# Tuning a nanobody against a HEPN domain

The target is a HEPN domain-containing protein from a Planctomycetota bacterium, and the sequence used here may be just one domain of it.

Target sequence: MKKDVQKHLESAEDFLRESEYLYSGGFFRGTIGRAYYAMFHAATALLLHKGIERSSHHAIISAFGEYLAQPRVVDPKFHKYFIEAFTLRNDCDYLAPFAPEEAQARTTLQRAREFVATCRELCL

The binder is a 124-residue nanobody, numbered sequentially along its chain.

Starting sequence: QVQLVESGGGLVQAGGSLRLSCAASRRIDDLNSMAWFRQAPGKEREFVAKIYWVSGFTTYGDSVKGRFTISRDKGKNTVYLQMDSLKPEDTAVYYCAAWSLSNFSKDPLRADYWGQGTQVTVSS

Modelled complex:
Amino acid sequence: MKKDVQKHLESAEDFLRESEYLYSGGFFRGTIGRAYYAMFHAATALLLHKGIERSSHHAIISAFGEYLAQPRVVDPKFHKYFIEAFTLRNDCDYLAPFAPEEAQARTTLQRAREFVATCRELCL
Amino acid sequence: QVQLVESGGGLVQAGGSLRLSCAASRRIDDLNSMAWFRQAPGKEREFVAKIYWVSGFTTYGDSVKGRFTISRDKGKNTVYLQMDSLKPEDTAVYYCAAWSLSNFSKDPLRADYWGQGTQVTVSS
């Protein structure tokens, strides 16, 4: 496994641990944000493993859809999970007043766990 | 070309109920979310309710919580707004909005599609 791919997978796992800690503390906005970053780093790692490099959040999400979800390298549900996590994080920041509920945070974290595990597995 | 078409508006007495519908003129592939906004004369457009298409989670503006319910029919790309316990201050043009999975704008008012609006008038 290339060094940069491994570093992104490690970052993804770190963000998952942060997300889980924030969830247990009742910090649901933070849970969603860290879960999104976990997905972002896992997606970046898998794309790099496939020889695809992008430099922005939008470009990574789009490349994940085009190169991984559409050809069914991953289940297409993961692209939808990724986009919903991005949207929820953005709404938490800009759609005031917005206070995410426990169920939204829990679901986003559960999806991030599955997403990261899938990306790590495909990098082996 | 996709157009959103609202229906169900009208004149109702305070305490009454209305149900709004919003349907796309053609199928919207890869729908991310749909929402209702409203605008009273001389006021800024106000967020009413949003539904996240994949999860089904909902979010409401403070002025309508407990009185309004947003719901969806995934098969028809249709969103509904059940409005109960209507008040004269709910009088406005109600607009439907939709975001595709490819929309990464941070501005929550930059939807891909907007309806023409439907008038709701609540008399005392």

The site is mostly helical, taking in target residues H58 to S62, K80 to Y94 and A103 to R111, along with a loop from L95 to E101. All structures and binding outcomes here are computed, and none comes from an experiment. Each mutant is built on the working design, the best so far, and compared with it.

## 1. F57D

The binder's F57, in CDR2, rests against target A103, Q104 and T107. With F57D, affinity will probably fall sharply.

No reliable complex emerges from the modelling. A small, charged aspartate is likely a poor replacement for a ring that covers this stretch of helix.

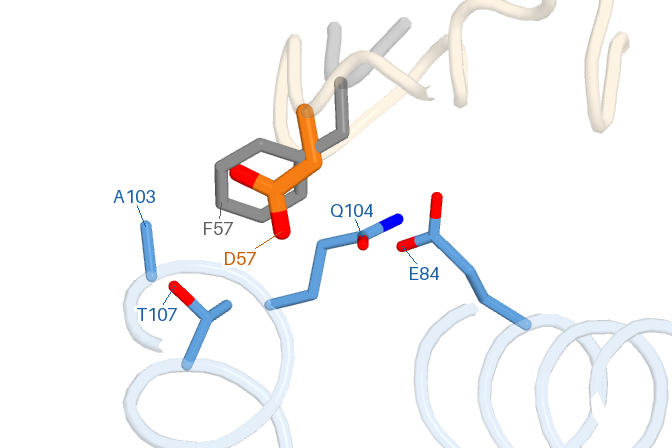
F57D near target E84, A103, Q104 and T107, with the old side chain in gray, the new one in orange and target residues in blue. Here and below, any dashes link polar atoms that lie close in one sampled model; the text goes by what most predictions agree on, which may be fewer bonds.

## 2. Y52Q

Y52, also in CDR2, lies against target L88 and hydrogen bonds to D91. The predicted consequence of Y52Q is a large loss of binding.

The mutant's position on the target is uncertain. Glutamine can form hydrogen bonds, but probably cannot match tyrosine's reach and flat packing surface.

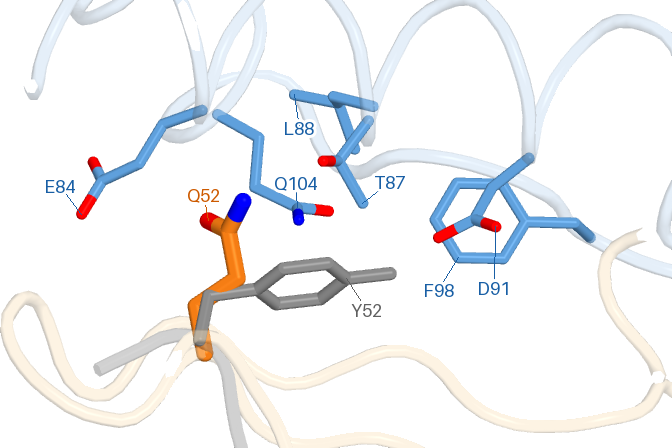
Y52Q amid target E84, T87, L88, D91, F98 and Q104.

## 3. K50H

The binder's K50, in CDR2, makes a salt bridge with target D91. For the K50H mutant, predicted binding strength shrinks drastically.

Again there is no trustworthy pose. Histidine is shorter and mostly uncharged at neutral pH, so the salt bridge is presumably lost.

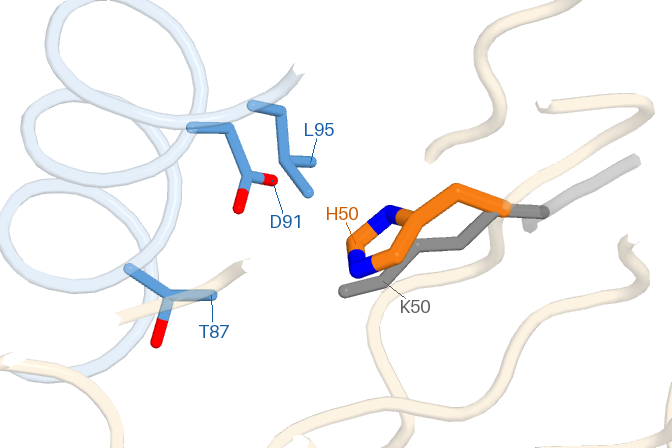
K50H beside target T87, D91 and L95.

## 4. K106R

In CDR3, K106 touches target N90 and Y94, and makes a backbone hydrogen bond to N90. Under K106R, modelled binding is essentially unaffected.

Arginine keeps the backbone bond and adds a hydrogen bond to Y94, but stops packing against N90. Elsewhere, binder F37 meets target L95 and binder T59 bonds to Q104. These contacts bring no clear benefit, so lysine stays.

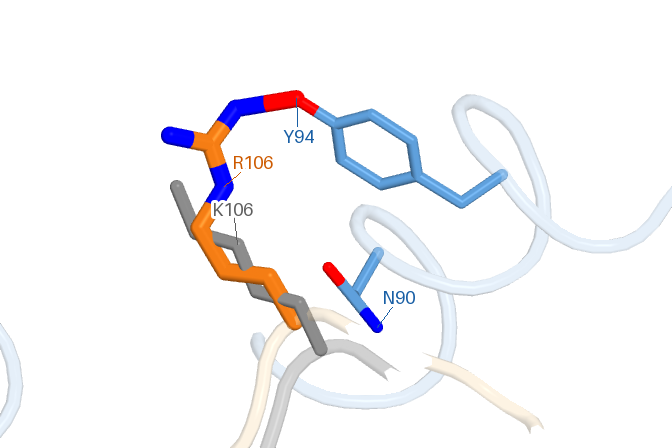
K106R with target N90 and Y94.

## 5. Y52E, F57L and K106R

This mutant replaces the binder's Y52 (on target L88 and D91), F57 (on A103, Q104 and T107) and K106 (on N90 and Y94). With all three substitutions, affinity will probably drop steeply.

No dependable pose is found. K106R was harmless alone, which casts suspicion on the two lost rings, though their effects cannot be separated. Glutamate at 52 would also face the negative D91.

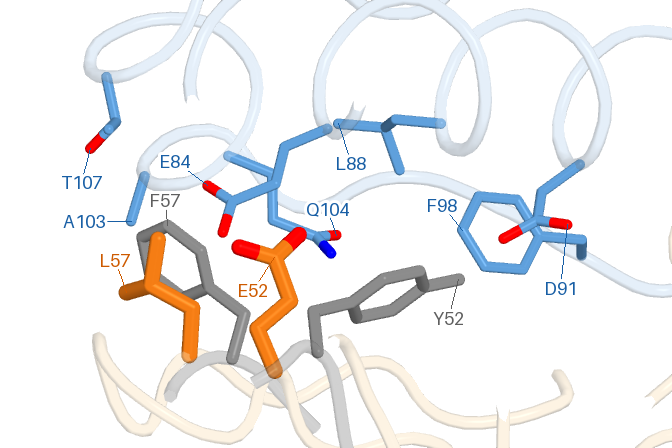
Y52E and F57L near target E84, L88, D91, F98, A103, Q104 and T107.

## 6. F104L

The binder's F104, in CDR3, sits against target H58, I61 and F86. The computed effect of F104L is a gain in binding, and it joins the working design.

Leucine keeps those partners, reaches I83 and makes a backbone hydrogen bond to H58, while binder K106 loses touch with Y94. The branched side chain may settle more easily into this largely hydrophobic patch.

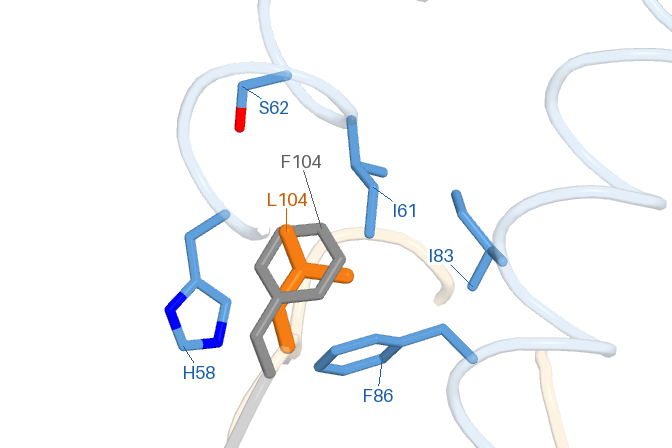
F104L among target H58, I61, S62, I83 and F86.

## 7. N32Y, T59S and S105G

The binder's N32, in CDR1, hydrogen bonds to target T87. T59, in CDR2, leans on target F98, and S105, in CDR3, only grazes H58 and N90. For this triple mutant, predicted binding weakens greatly.

The complex cannot be modelled with confidence. Tyrosine might crowd T87, serine offers less packing surface, and glycine could loosen CDR3, but none can be singled out.

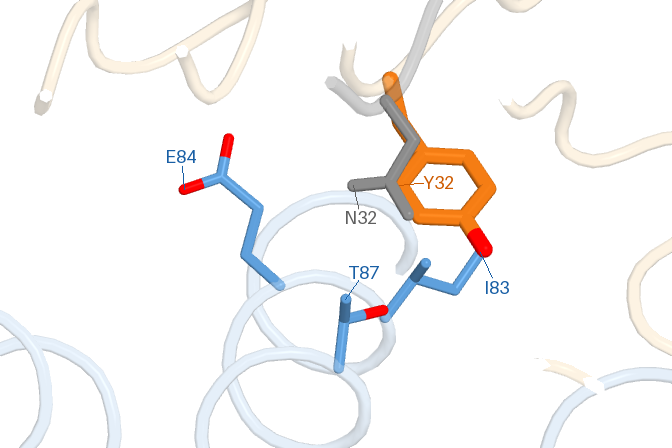
N32Y near target I83, E84 and T87.

## 8. P108L

The binder's P108, in CDR3, nestles against target Y94 and L95. Under P108L, binding is predicted to be worse.

Leucine keeps the L95 contact but loses Y94. Proline's compact ring probably fits better here, and may also hold the loop in shape.

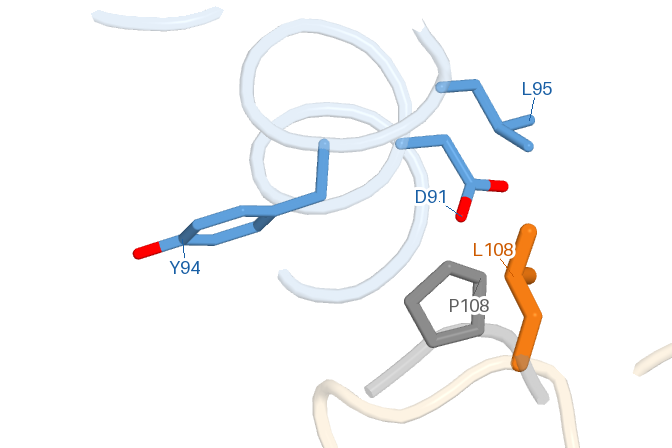
P108L beside target D91, Y94 and L95.

## 9. T59N

The binder's T59 rests on F98 in the target's loop. With T59N, affinity will probably increase, and the substitution is carried forward.

Asparagine still touches F98 and adds hydrogen bonds to Q104 and the backbone of A99. Binder F37 now meets L95, and binder Y52 reaches F98. The amide, able to both donate and accept hydrogen bonds, seems well suited to anchoring this loop.

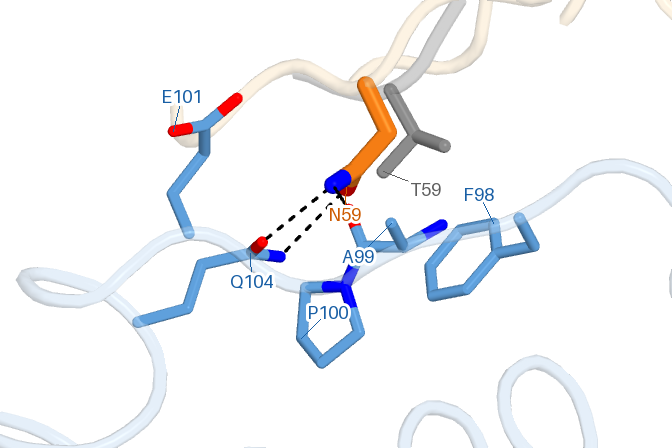
T59N with target F98, A99, P100, E101 and Q104.

## 10. P108L with N59 in place

The same substitution is now made in the updated working design, replacing the proline that contacts target Y94 and L95. Its predicted consequence is a large loss of binding.

Leucine again holds only L95. Binder F37 also loses L95, and N59 loses its bond to the A99 backbone, suggesting that the disturbance spreads along the target's loop.

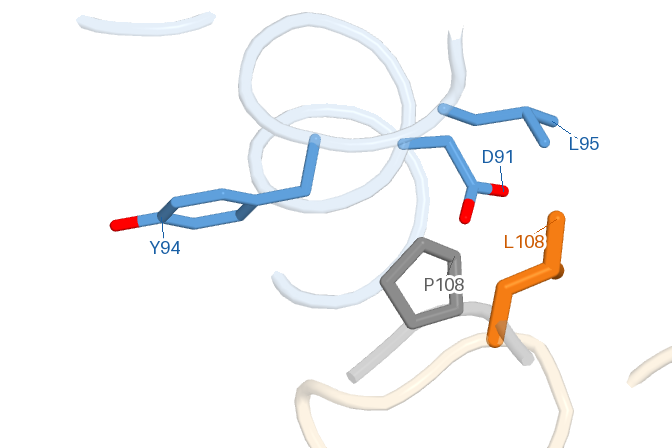
P108L in the N59 design, near target D91, Y94 and L95.

## 11. V54D, T58R and L101E

In CDR2, V54 touches target K80, while T58 only brushes target E101 and Q104. The binder's L101, in CDR3, lies against K80 and I83. For this mutant, predicted binding strength grows, and all three substitutions enter the working design.

Binder D54 keeps its K80 contact and forms a salt bridge with R111, despite sitting near the like-charged E84. Binder E101 pairs with K80 and still touches I83. R58 makes no lasting target contact. Charge pairing is the likely explanation, but no substitution is tested alone.

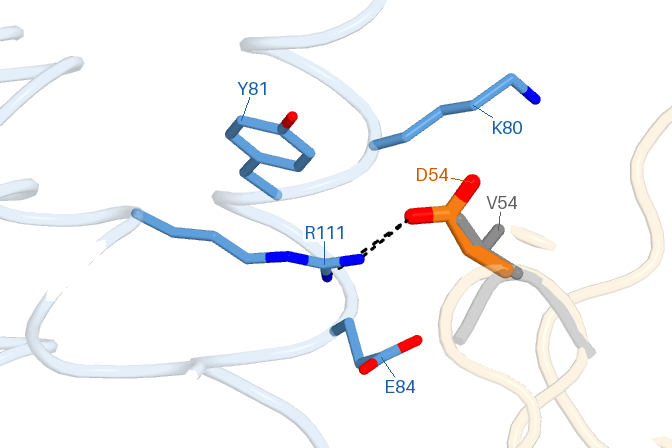
V54D near target K80, Y81, E84 and R111.

## 12. Y52D, E101L and K106E

The binder's Y52 now touches target E84, L88 and F98 and bonds to D91. Binder E101 contacts K80 and I83, and K106 touches N90. Under these three substitutions, modelled binding is far worse.

No convincing pose remains. The mutant gives up the K80 salt bridge and puts acids near target D91, in place of a ring and a lysine. Any of these could contribute.

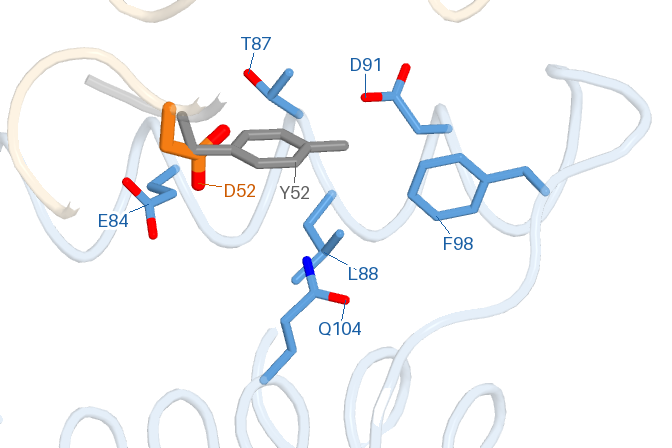
Y52D laid onto the working design's pose, with target E84, T87, L88, D91, F98 and Q104.

## 13. K50R

The binder's K50 both packs against target D91 and forms a salt bridge with it. With K50R, affinity will probably decrease.

Arginine keeps the salt bridge and touches T87. Binder Y52, however, loses its D91 bond and F98 contact, shifting toward T87 and the L88 backbone. A new bond from binder K65 to the A99 backbone does not make up the difference. The bulkier side chain appears to displace its neighbour, so charge alone is not enough.

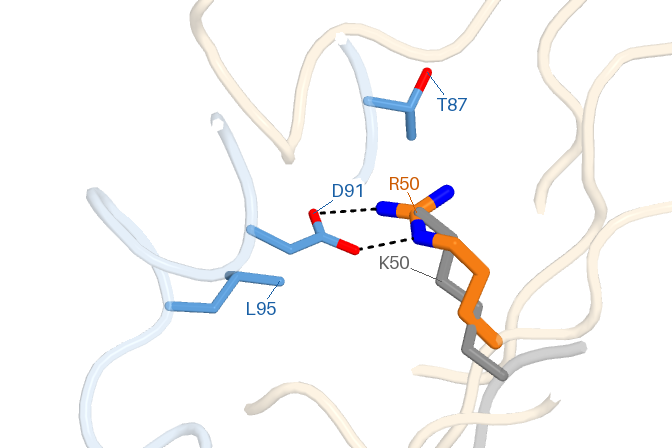
K50R beside target T87, D91 and L95.

## 14. N59D

The binder's N59 touches target F98 and bonds to Q104 and the A99 backbone. The computed effect of N59D is a severe loss of binding.

The mutant has no reliable pose. Aspartate has nearly the same shape, but cannot donate a hydrogen bond and brings negative charge near target E101. The charge may matter most, since threonine worked here without the A99 bond.

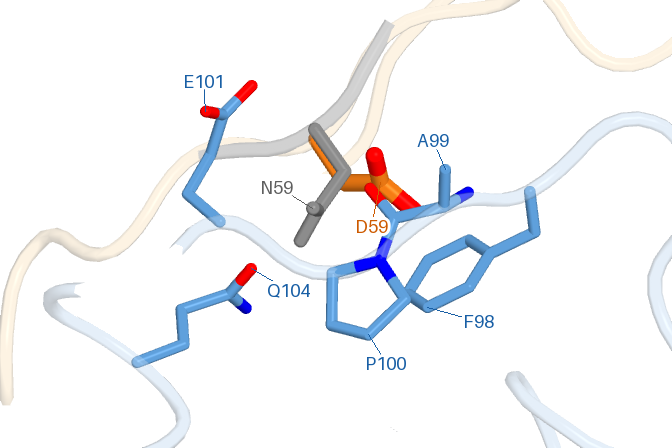
N59D laid onto the working design's pose, with target F98, A99, P100, E101 and Q104.

## 15. L104F

The binder's L104 now contacts target H58, I61 and F86, and L104F restores the original ring. For this mutant, predicted binding strength holds about steady, so leucine stays.

Phenylalanine touches the same residues. Binder K106 trades its packing on N90 for a backbone hydrogen bond, and regains Y94. Leucine's earlier advantage seems to depend on context: its extra I83 contact and H58 bond are already absent from the working design.

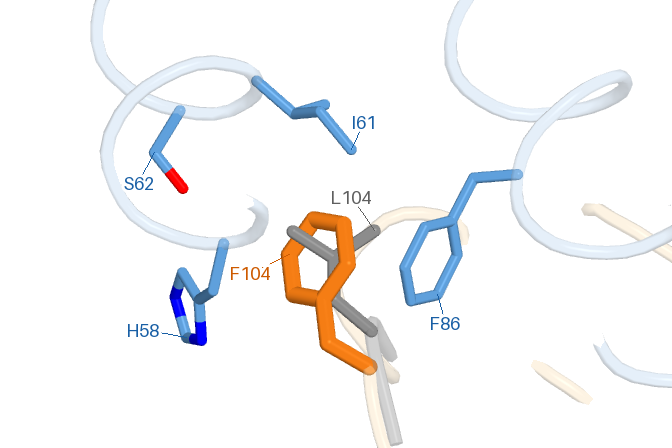
L104F among target H58, I61, S62 and F86.

## The final design

The best design is mutant 11, which carries V54D, T58R, T59N, L101E and F104L. Its interface is modelled with confidence, and it is predicted to bind far better than the start.

Final sequence: QVQLVESGGGLVQAGGSLRLSCAASRRIDDLNSMAWFRQAPGKEREFVAKIYWDSGFRNYGDSVKGRFTISRDKGKNTVYLQMDSLKPEDTAVYYCAAWSESNLSKDPLRADYWGQGTQVTVSS

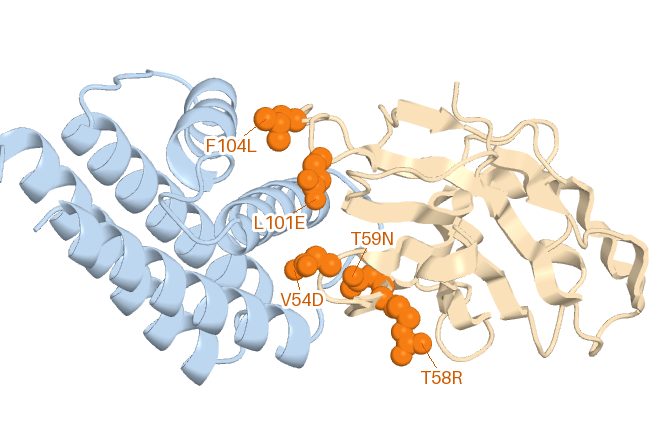
The final complex, with the target in pale blue, the binder in pale orange and side chains that differ from the start as orange spheres.

## What this target wants

The predictions favor a CDR2 built around K50 and Y52, both engaging target D91, with F57 covering A103, Q104 and T107. Binder position 59 does best with a neutral amide beside the target's loop. In CDR3, P108 suits target Y94 and L95, position 104 takes leucine or phenylalanine, and 106 accepts lysine or arginine. Acids at binder positions 54 and 101, facing target R111 and K80, are favored as a set with R58.

The same predictions argue against swapping the rings at 52 and 57 for polar side chains, putting an acid at 59, or replacing P108 with leucine. They also disfavor histidine and arginine at 50, where lysine appears to have both the charge and the size that the site needs.